Biochemist: The target is a MarR family EPS-associated transcriptional regulator from Betaproteobacteria. Its site mixes hydrophobic side chains with charged and polar ones, across helices and strands. How does a small binder cover the greasy parts without burying polar groups that have no partner?

The target sequence: MHSAPHRPMTPKDEAHFKLLRILELEPDITQRELARRLGVSMGKANYLLNGLIEKGLVKASNFSRGDHKLNKLIYLLTPAGFTNRVQLTRCYLARKEAEYEALHIEIESLRQAQLEAESKGL

The starting minibinder: MSDYNFKSFEDIKEFIRELIKSGSPLAKEFLEFLKTQREILKKYGNDKEAEEQVEELLKLYEQ

Predicted complex (target, then binder):
Amino acid sequence: MHSAPHRPMTPKDEAHFKLLRILELEPDITQRELARRLGVSMGKANYLLNGLIEKGLVKASNFSRGDHKLNKLIYLLTPAGFTNRVQLTRCYLARKEAEYEALHIEIESLRQAQLEAESKGL
Amino acid sequence: MSDYNFKSFEDIKEFIRELIKSGSPLAKEFLEFLKTQREILKKYGNDKEAEEQVEELLKLYEQ
Repeated sequence: MHSAPHRPMTPKDEAHFKLLRILELEPDITQRELARRLGVSMGKANYLLNGLIEKGLVKASNFSRGDHKLNKLIYLLTPAGFTNRVQLTRCYLARKEAEYEALHIEIESLRQAQLEAESKGL
Repeated sequence: MSDYNFKSFEDIKEFIRELIKSGSPLAKEFLEFLKTQREILKKYGNDKEAEEQVEELLKLYEQ
């Protein structure tokens, strides 16, 4: 038994990052479309979104238009939400770069082993 | 997580002043964020107080 916890980005942190990035660009996105883009259920998308609102990273605002008062929510990042997204971007990139390097090493190891097997088994 | 804890509008203003004074690259990123917020708030027009606050924050970059 060895694995110690590391400070890598958790799946929840990744979901928060993706959610903050989407809302930064499309504050009037529907929860249905948000769920589709995140690849999660609408219930999960709603849960994640409400978590960000509760933490003060996102503010929900009502929008009414015209004489036919259709209420629509828009989701704006707060200043804290923006700085949180910046921090998460750094974490996400660092993790992806580490994953790429690990994969590259694995591929080279397998390629070398195959070359050795071919030189022996011809 | 981030330790950026804004308890008031004045805290946000001081944060921006410090970013600008220190020459932090985050100052430019925050400026672009505020410009985008201004456009969104003008588009929907349903929160004039927030719109005024964003304009006030943007003016800090003009000083």

Structural biologist: We can compare each trial with the incumbent, the best design so far. All the structures and binding effects here are computed, and none has been checked by experiment.

Biochemist: Start with Leu41→Met. This leucine, in the binder's second helix, rests against target Leu76.

Structural biologist: Predicted binding is much weaker, and the binder finds no reliable placement. Flexible methionine may cover that strand residue less well.

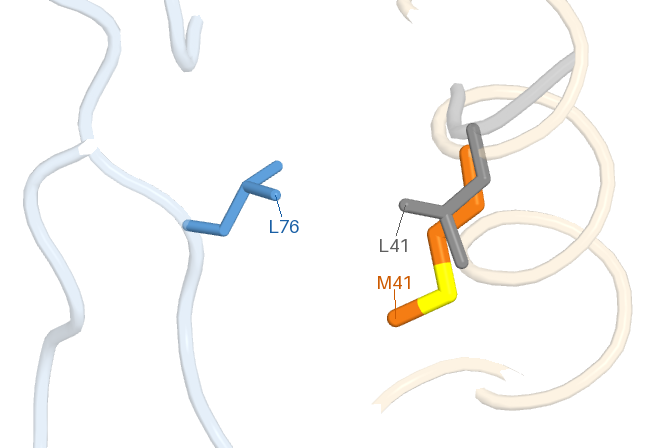
Leu41→Met beside target Leu76, with the old side chain gray, the new one orange and target residues blue. Each close-up shows one of several predicted models, with close polar atoms joined by dashes; some don't hold up in repeat predictions, and the text doesn't count them.

Biochemist: What about Leu26→Trp, in the same helix, where leucine meets target Val86?

Structural biologist: It is a poorer predicted binder. Tryptophan keeps Val86 and reaches target Thr89, but the binder shifts and its Phe6 leaves target Pro79 and Ala80. The ring is probably too bulky here.

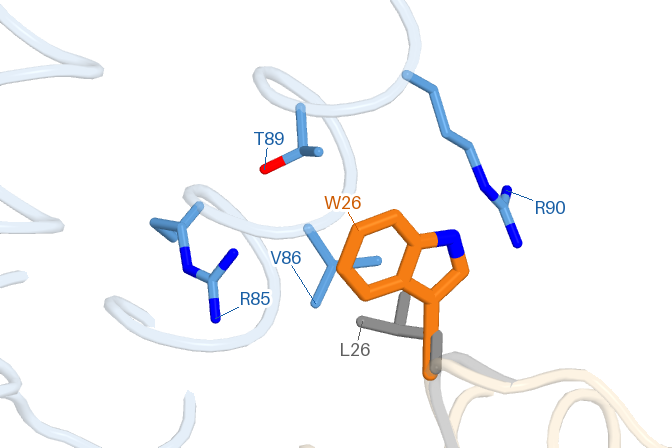
Leu26→Trp near target Val86 and Thr89, with the old binder superposed on the new pose.

Biochemist: Take Leu41→Tyr/Tyr44→Ile. Binder Leu41 touches target Leu76, while Tyr44, in the same helix, hydrogen-bonds to target Asp28 and contacts Phe63 and Ile74.

Structural biologist: The pair is predicted to be beneficial and becomes the incumbent. Tyr41 keeps Leu76, Ile44 retains only Phe63, and the pose shifts. Redistributing bulk may seat the helix better on the target's strands despite the lost hydrogen bond, but neither change can be credited alone.

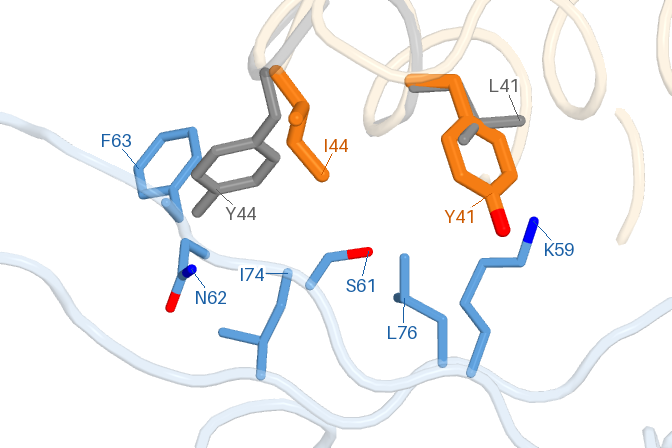
Leu41→Tyr/Tyr44→Ile near target Phe63, Ile74 and Leu76, with the old binder superposed on the new pose.

Biochemist: And Phe30→Leu? That ring in the second helix lies against target Pro79, Phe82 and Thr83.

Structural biologist: This is predicted to diminish binding sharply. Leucine keeps Phe82 and gains Val86 but gives up Pro79 and Thr83. It seems too small to span the patch.

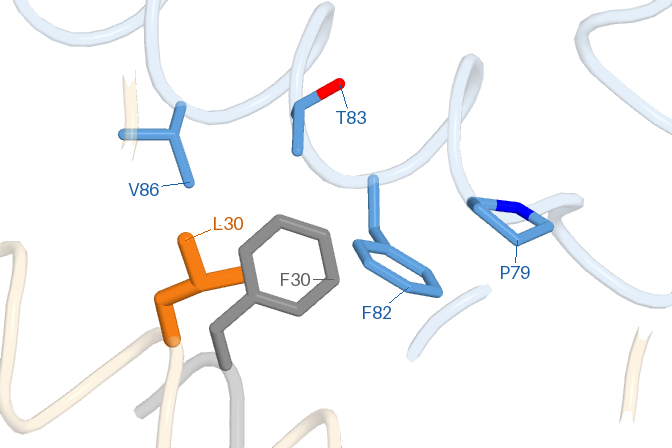
Phe30→Leu among target Pro79, Phe82, Thr83 and Val86.

Biochemist: One turn along is Phe33→His. The phenylalanine covers target Leu77, Thr78, Pro79 and Phe82.

Structural biologist: The design is far inferior by the score, with no dependable docking. A smaller, polar ring probably suits this largely nonpolar surface poorly.

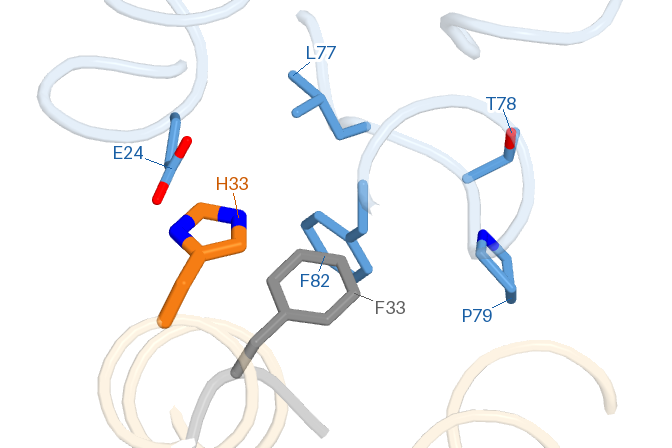
Phe33→His near target Leu77, Thr78, Pro79 and Phe82.

Biochemist: How about Glu18→Tyr/Asp47→Pro? Binder Glu18, in the first helix, has no lasting target contact, and Asp47, in a loop, forms a salt bridge with target Lys59.

Structural biologist: Together they are predicted to be strongly deleterious, leaving the binder's position uncertain. Proline removes the charge and constrains the backbone, which could explain it, though the tyrosine may contribute.

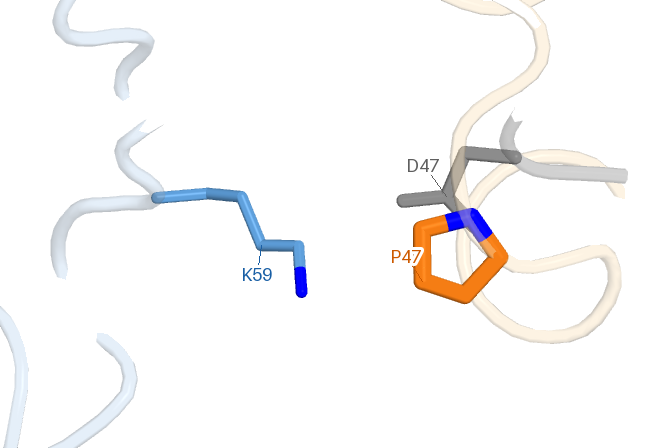
Asp47→Pro beside target Lys59.

Biochemist: What does Tyr4→Glu do? In the incumbent, this tyrosine in the binder's N-terminal loop leans on target Gln87.

Structural biologist: It is predicted to be roughly neutral, so the incumbent stays. Glutamate finds no regular partner, and binder Phe6 moves from target Thr83 to target Leu57. The Gln87 contact looks dispensable.

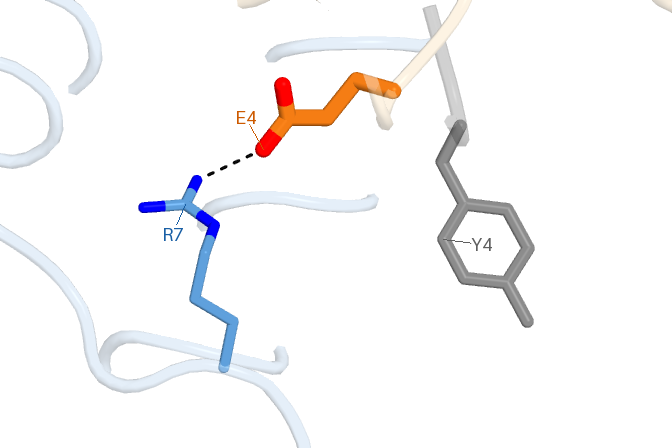
Tyr4→Glu with target Arg7, with the old binder superposed on the new pose.

Biochemist: And Tyr4→Ile, replacing that same ring against Gln87?

Structural biologist: Predicted binding is weaker. Isoleucine only grazes Gln87, while binder Phe30 loses target Pro79 and Phe33 loses Thr78 and Pro79. Those losses may matter more, although the contacts don't show why isoleucine causes them.

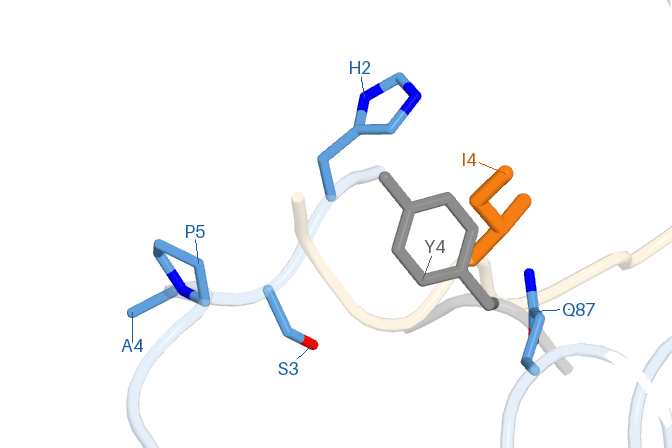
Tyr4→Ile near target Gln87 and the N-terminal stretch from His2 to Pro5.

Biochemist: Consider Glu29→Met in the second helix. The glutamate touches target Phe82 and pairs with Arg85, but also sits near the like charge of target Glu24.

Structural biologist: That makes a poorer predicted binder. Methionine just brushes Phe82 and Arg85. The salt bridge and packing are apparently worth more than relief from the repulsion.

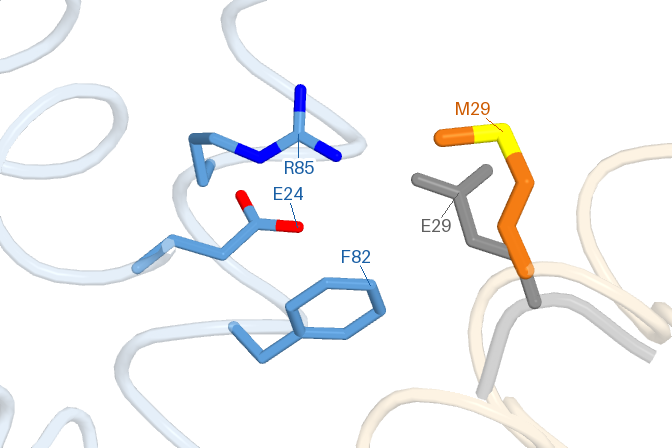
Glu29→Met near target Glu24, Phe82 and Arg85.

Biochemist: What of Phe15→Tyr, in the first helix, where the ring sits on target Thr83?

Structural biologist: It is predicted to boost binding and joins the incumbent. Tyrosine keeps the Thr83 contact. A hydroxyl might suit these partly polar surroundings, but no new contact explains the gain.

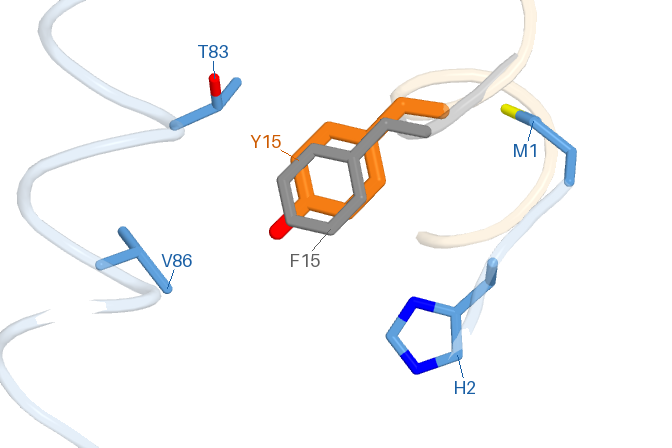
Phe15→Tyr near target Thr83 and Val86.

Biochemist: Now Phe33→Tyr/Leu34→Gln. Binder Phe33 covers target Leu77 through Pro79 and Phe82, and its neighbor Leu34 skims Pro79.

Structural biologist: The pair is inferior by the score. Tyr33 hydrogen-bonds to the Leu77 backbone, keeps Phe82 and reaches target Glu24, but the pose shifts, and binder positions 30, 33 and 34 all lose Pro79. Uncovering that proline may outweigh the new bond, and either change could be responsible.

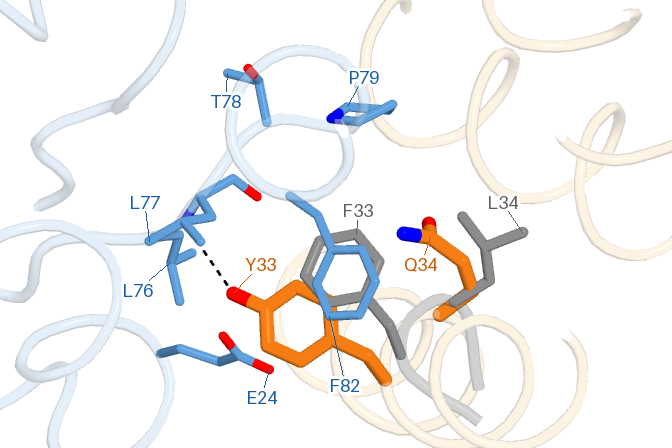
Phe33→Tyr/Leu34→Gln near target Glu24, Leu77, Pro79 and Phe82.

Biochemist: Suppose the change is Phe30→Met, again at the ring against target Pro79, Phe82 and Thr83.

Structural biologist: Predicted binding is far weaker. Methionine holds only Phe82, and the binder moves. Hydrophobicity alone seems insufficient without the broad, flat ring.

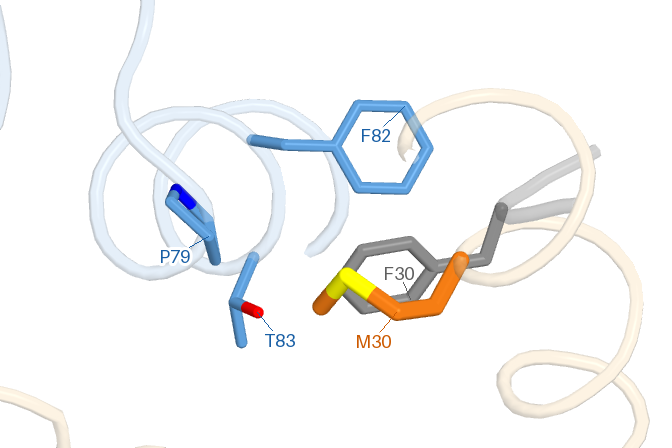
Phe30→Met near target Pro79, Phe82 and Thr83.

Biochemist: And Leu26→Ile, at the leucine facing target Val86?

Structural biologist: This is a better predicted binder and takes over as the incumbent. Isoleucine still meets Val86. Its different branching may fit more snugly without tryptophan's bulk, though the contacts themselves are unchanged.

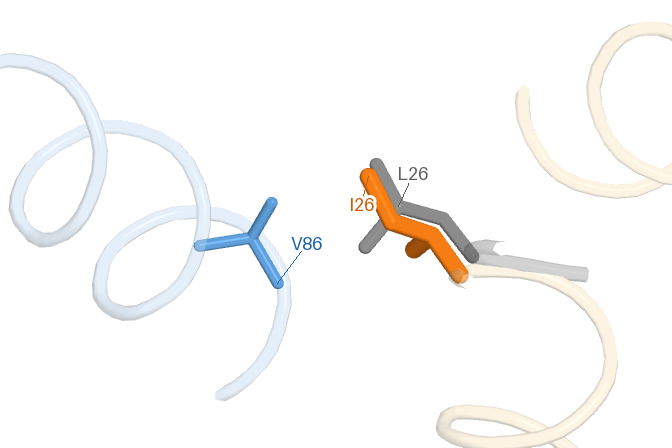
Leu26→Ile beside target Val86.

Biochemist: What happens with Asp47→Asn/Ala50→Gly? Binder Asp47 pairs with target Lys59, which Ala50, in the third helix, touches only lightly.

Structural biologist: They are predicted to be deleterious. Asparagine lies against Lys59 without a salt bridge, and glycine has no persistent contact. The lost charge is a plausible cause, but glycine could also loosen the helix.

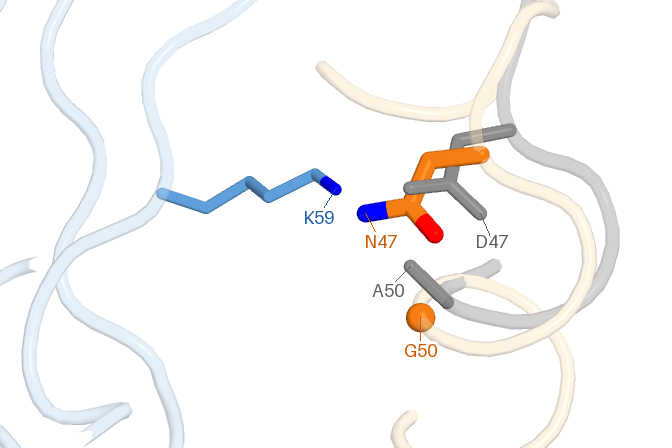
Asp47→Asn/Ala50→Gly beside target Lys59.

Biochemist: Take Phe30→Leu/Tyr61→Phe. Binder Phe30 spans target Pro79, Phe82 and Thr83, whereas Tyr61, in the third helix, makes no sustained target contact.

Structural biologist: The result is far inferior by the score. The pose shifts, leucine keeps only Phe82, and Phe61 also stays clear of the target. Phe30→Leu was very costly alone, so it is the likely cause.

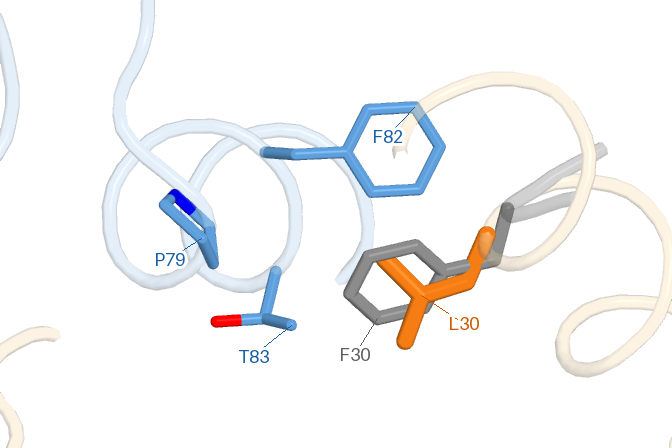
Phe30→Leu near target Pro79, Phe82 and Thr83.

Biochemist: And Asp3→Glu/Phe30→Glu? Binder Asp3, in the N-terminal loop, grazes target Arg7, and Phe30 occupies the same patch as before.

Structural biologist: This pair is predicted to diminish binding greatly, and no convincing complex emerges. A carboxylate against Pro79 and Phe82 is the likelier problem, although neither change is tried separately.

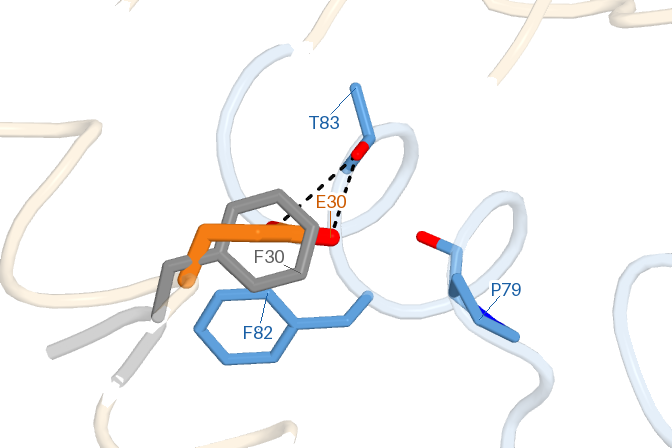
Phe30→Glu near target Pro79, Phe82 and Thr83.

Biochemist: What about Phe6→Tyr? This loop residue of the binder now rests on target Lys55 and Leu57.

Structural biologist: Predicted binding is essentially unchanged, and the incumbent stands. Tyrosine has no stable target contact, which suggests that this packing contributes little.

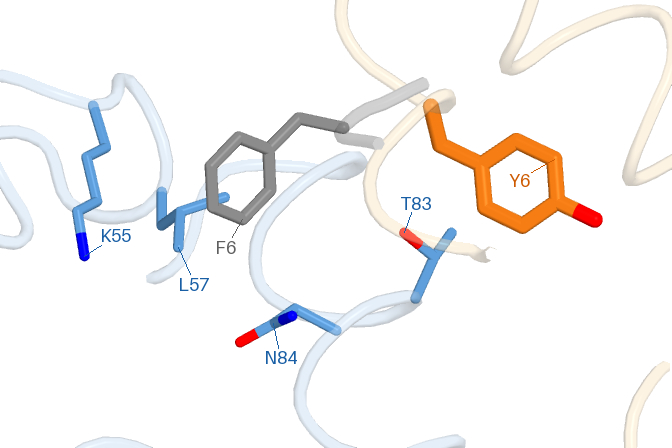
Phe6→Tyr near target Lys55 and Leu57.

Biochemist: Which design comes out best overall?

Structural biologist: The one carrying Phe15→Tyr/Leu26→Ile/Leu41→Tyr/Tyr44→Ile. It is a far better predicted binder than the starting design, and its interface is modeled with confidence.

Its sequence: MSDYNFKSFEDIKEYIRELIKSGSPIAKEFLEFLKTQREIYKKIGNDKEAEEQVEELLKLYEQ

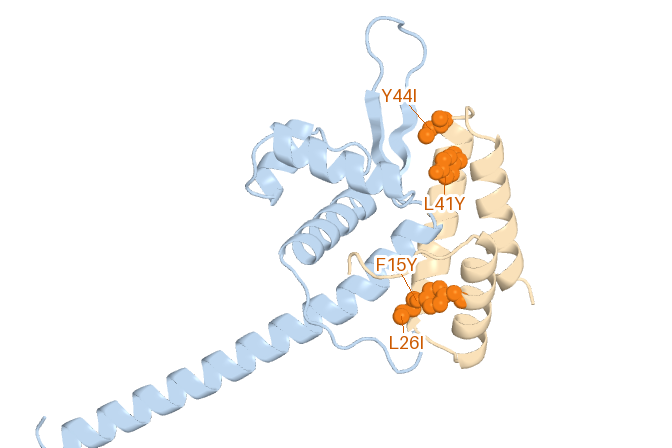
The final complex, with the target pale blue, the binder pale orange and the side chains that differ from the start as orange spheres.

Biochemist: So what does this target want from a binder?

Structural biologist: Above all, the predictions favor phenylalanines at binder positions 30 and 33, together covering target Leu77, Thr78, Pro79, Phe82 and Thr83. Around that core, they favor Tyr15 on target Thr83, a compact Ile26 on Val86, and the combination of Tyr41 and Ile44 on target Leu76 and Phe63. They also support keeping binder Glu29 opposite target Arg85 and, less certainly, Asp47 opposite Lys59.

Binder positions 4 and 6 tolerate some changes without predicted gain, though isoleucine at 4 is disfavored. The predictions argue against aliphatic or charged replacements at 30, histidine at 33, tryptophan at 26 and methionine at 29 or 41, and they suggest avoiding changes that uncover target Pro79, even in exchange for a hydrogen bond.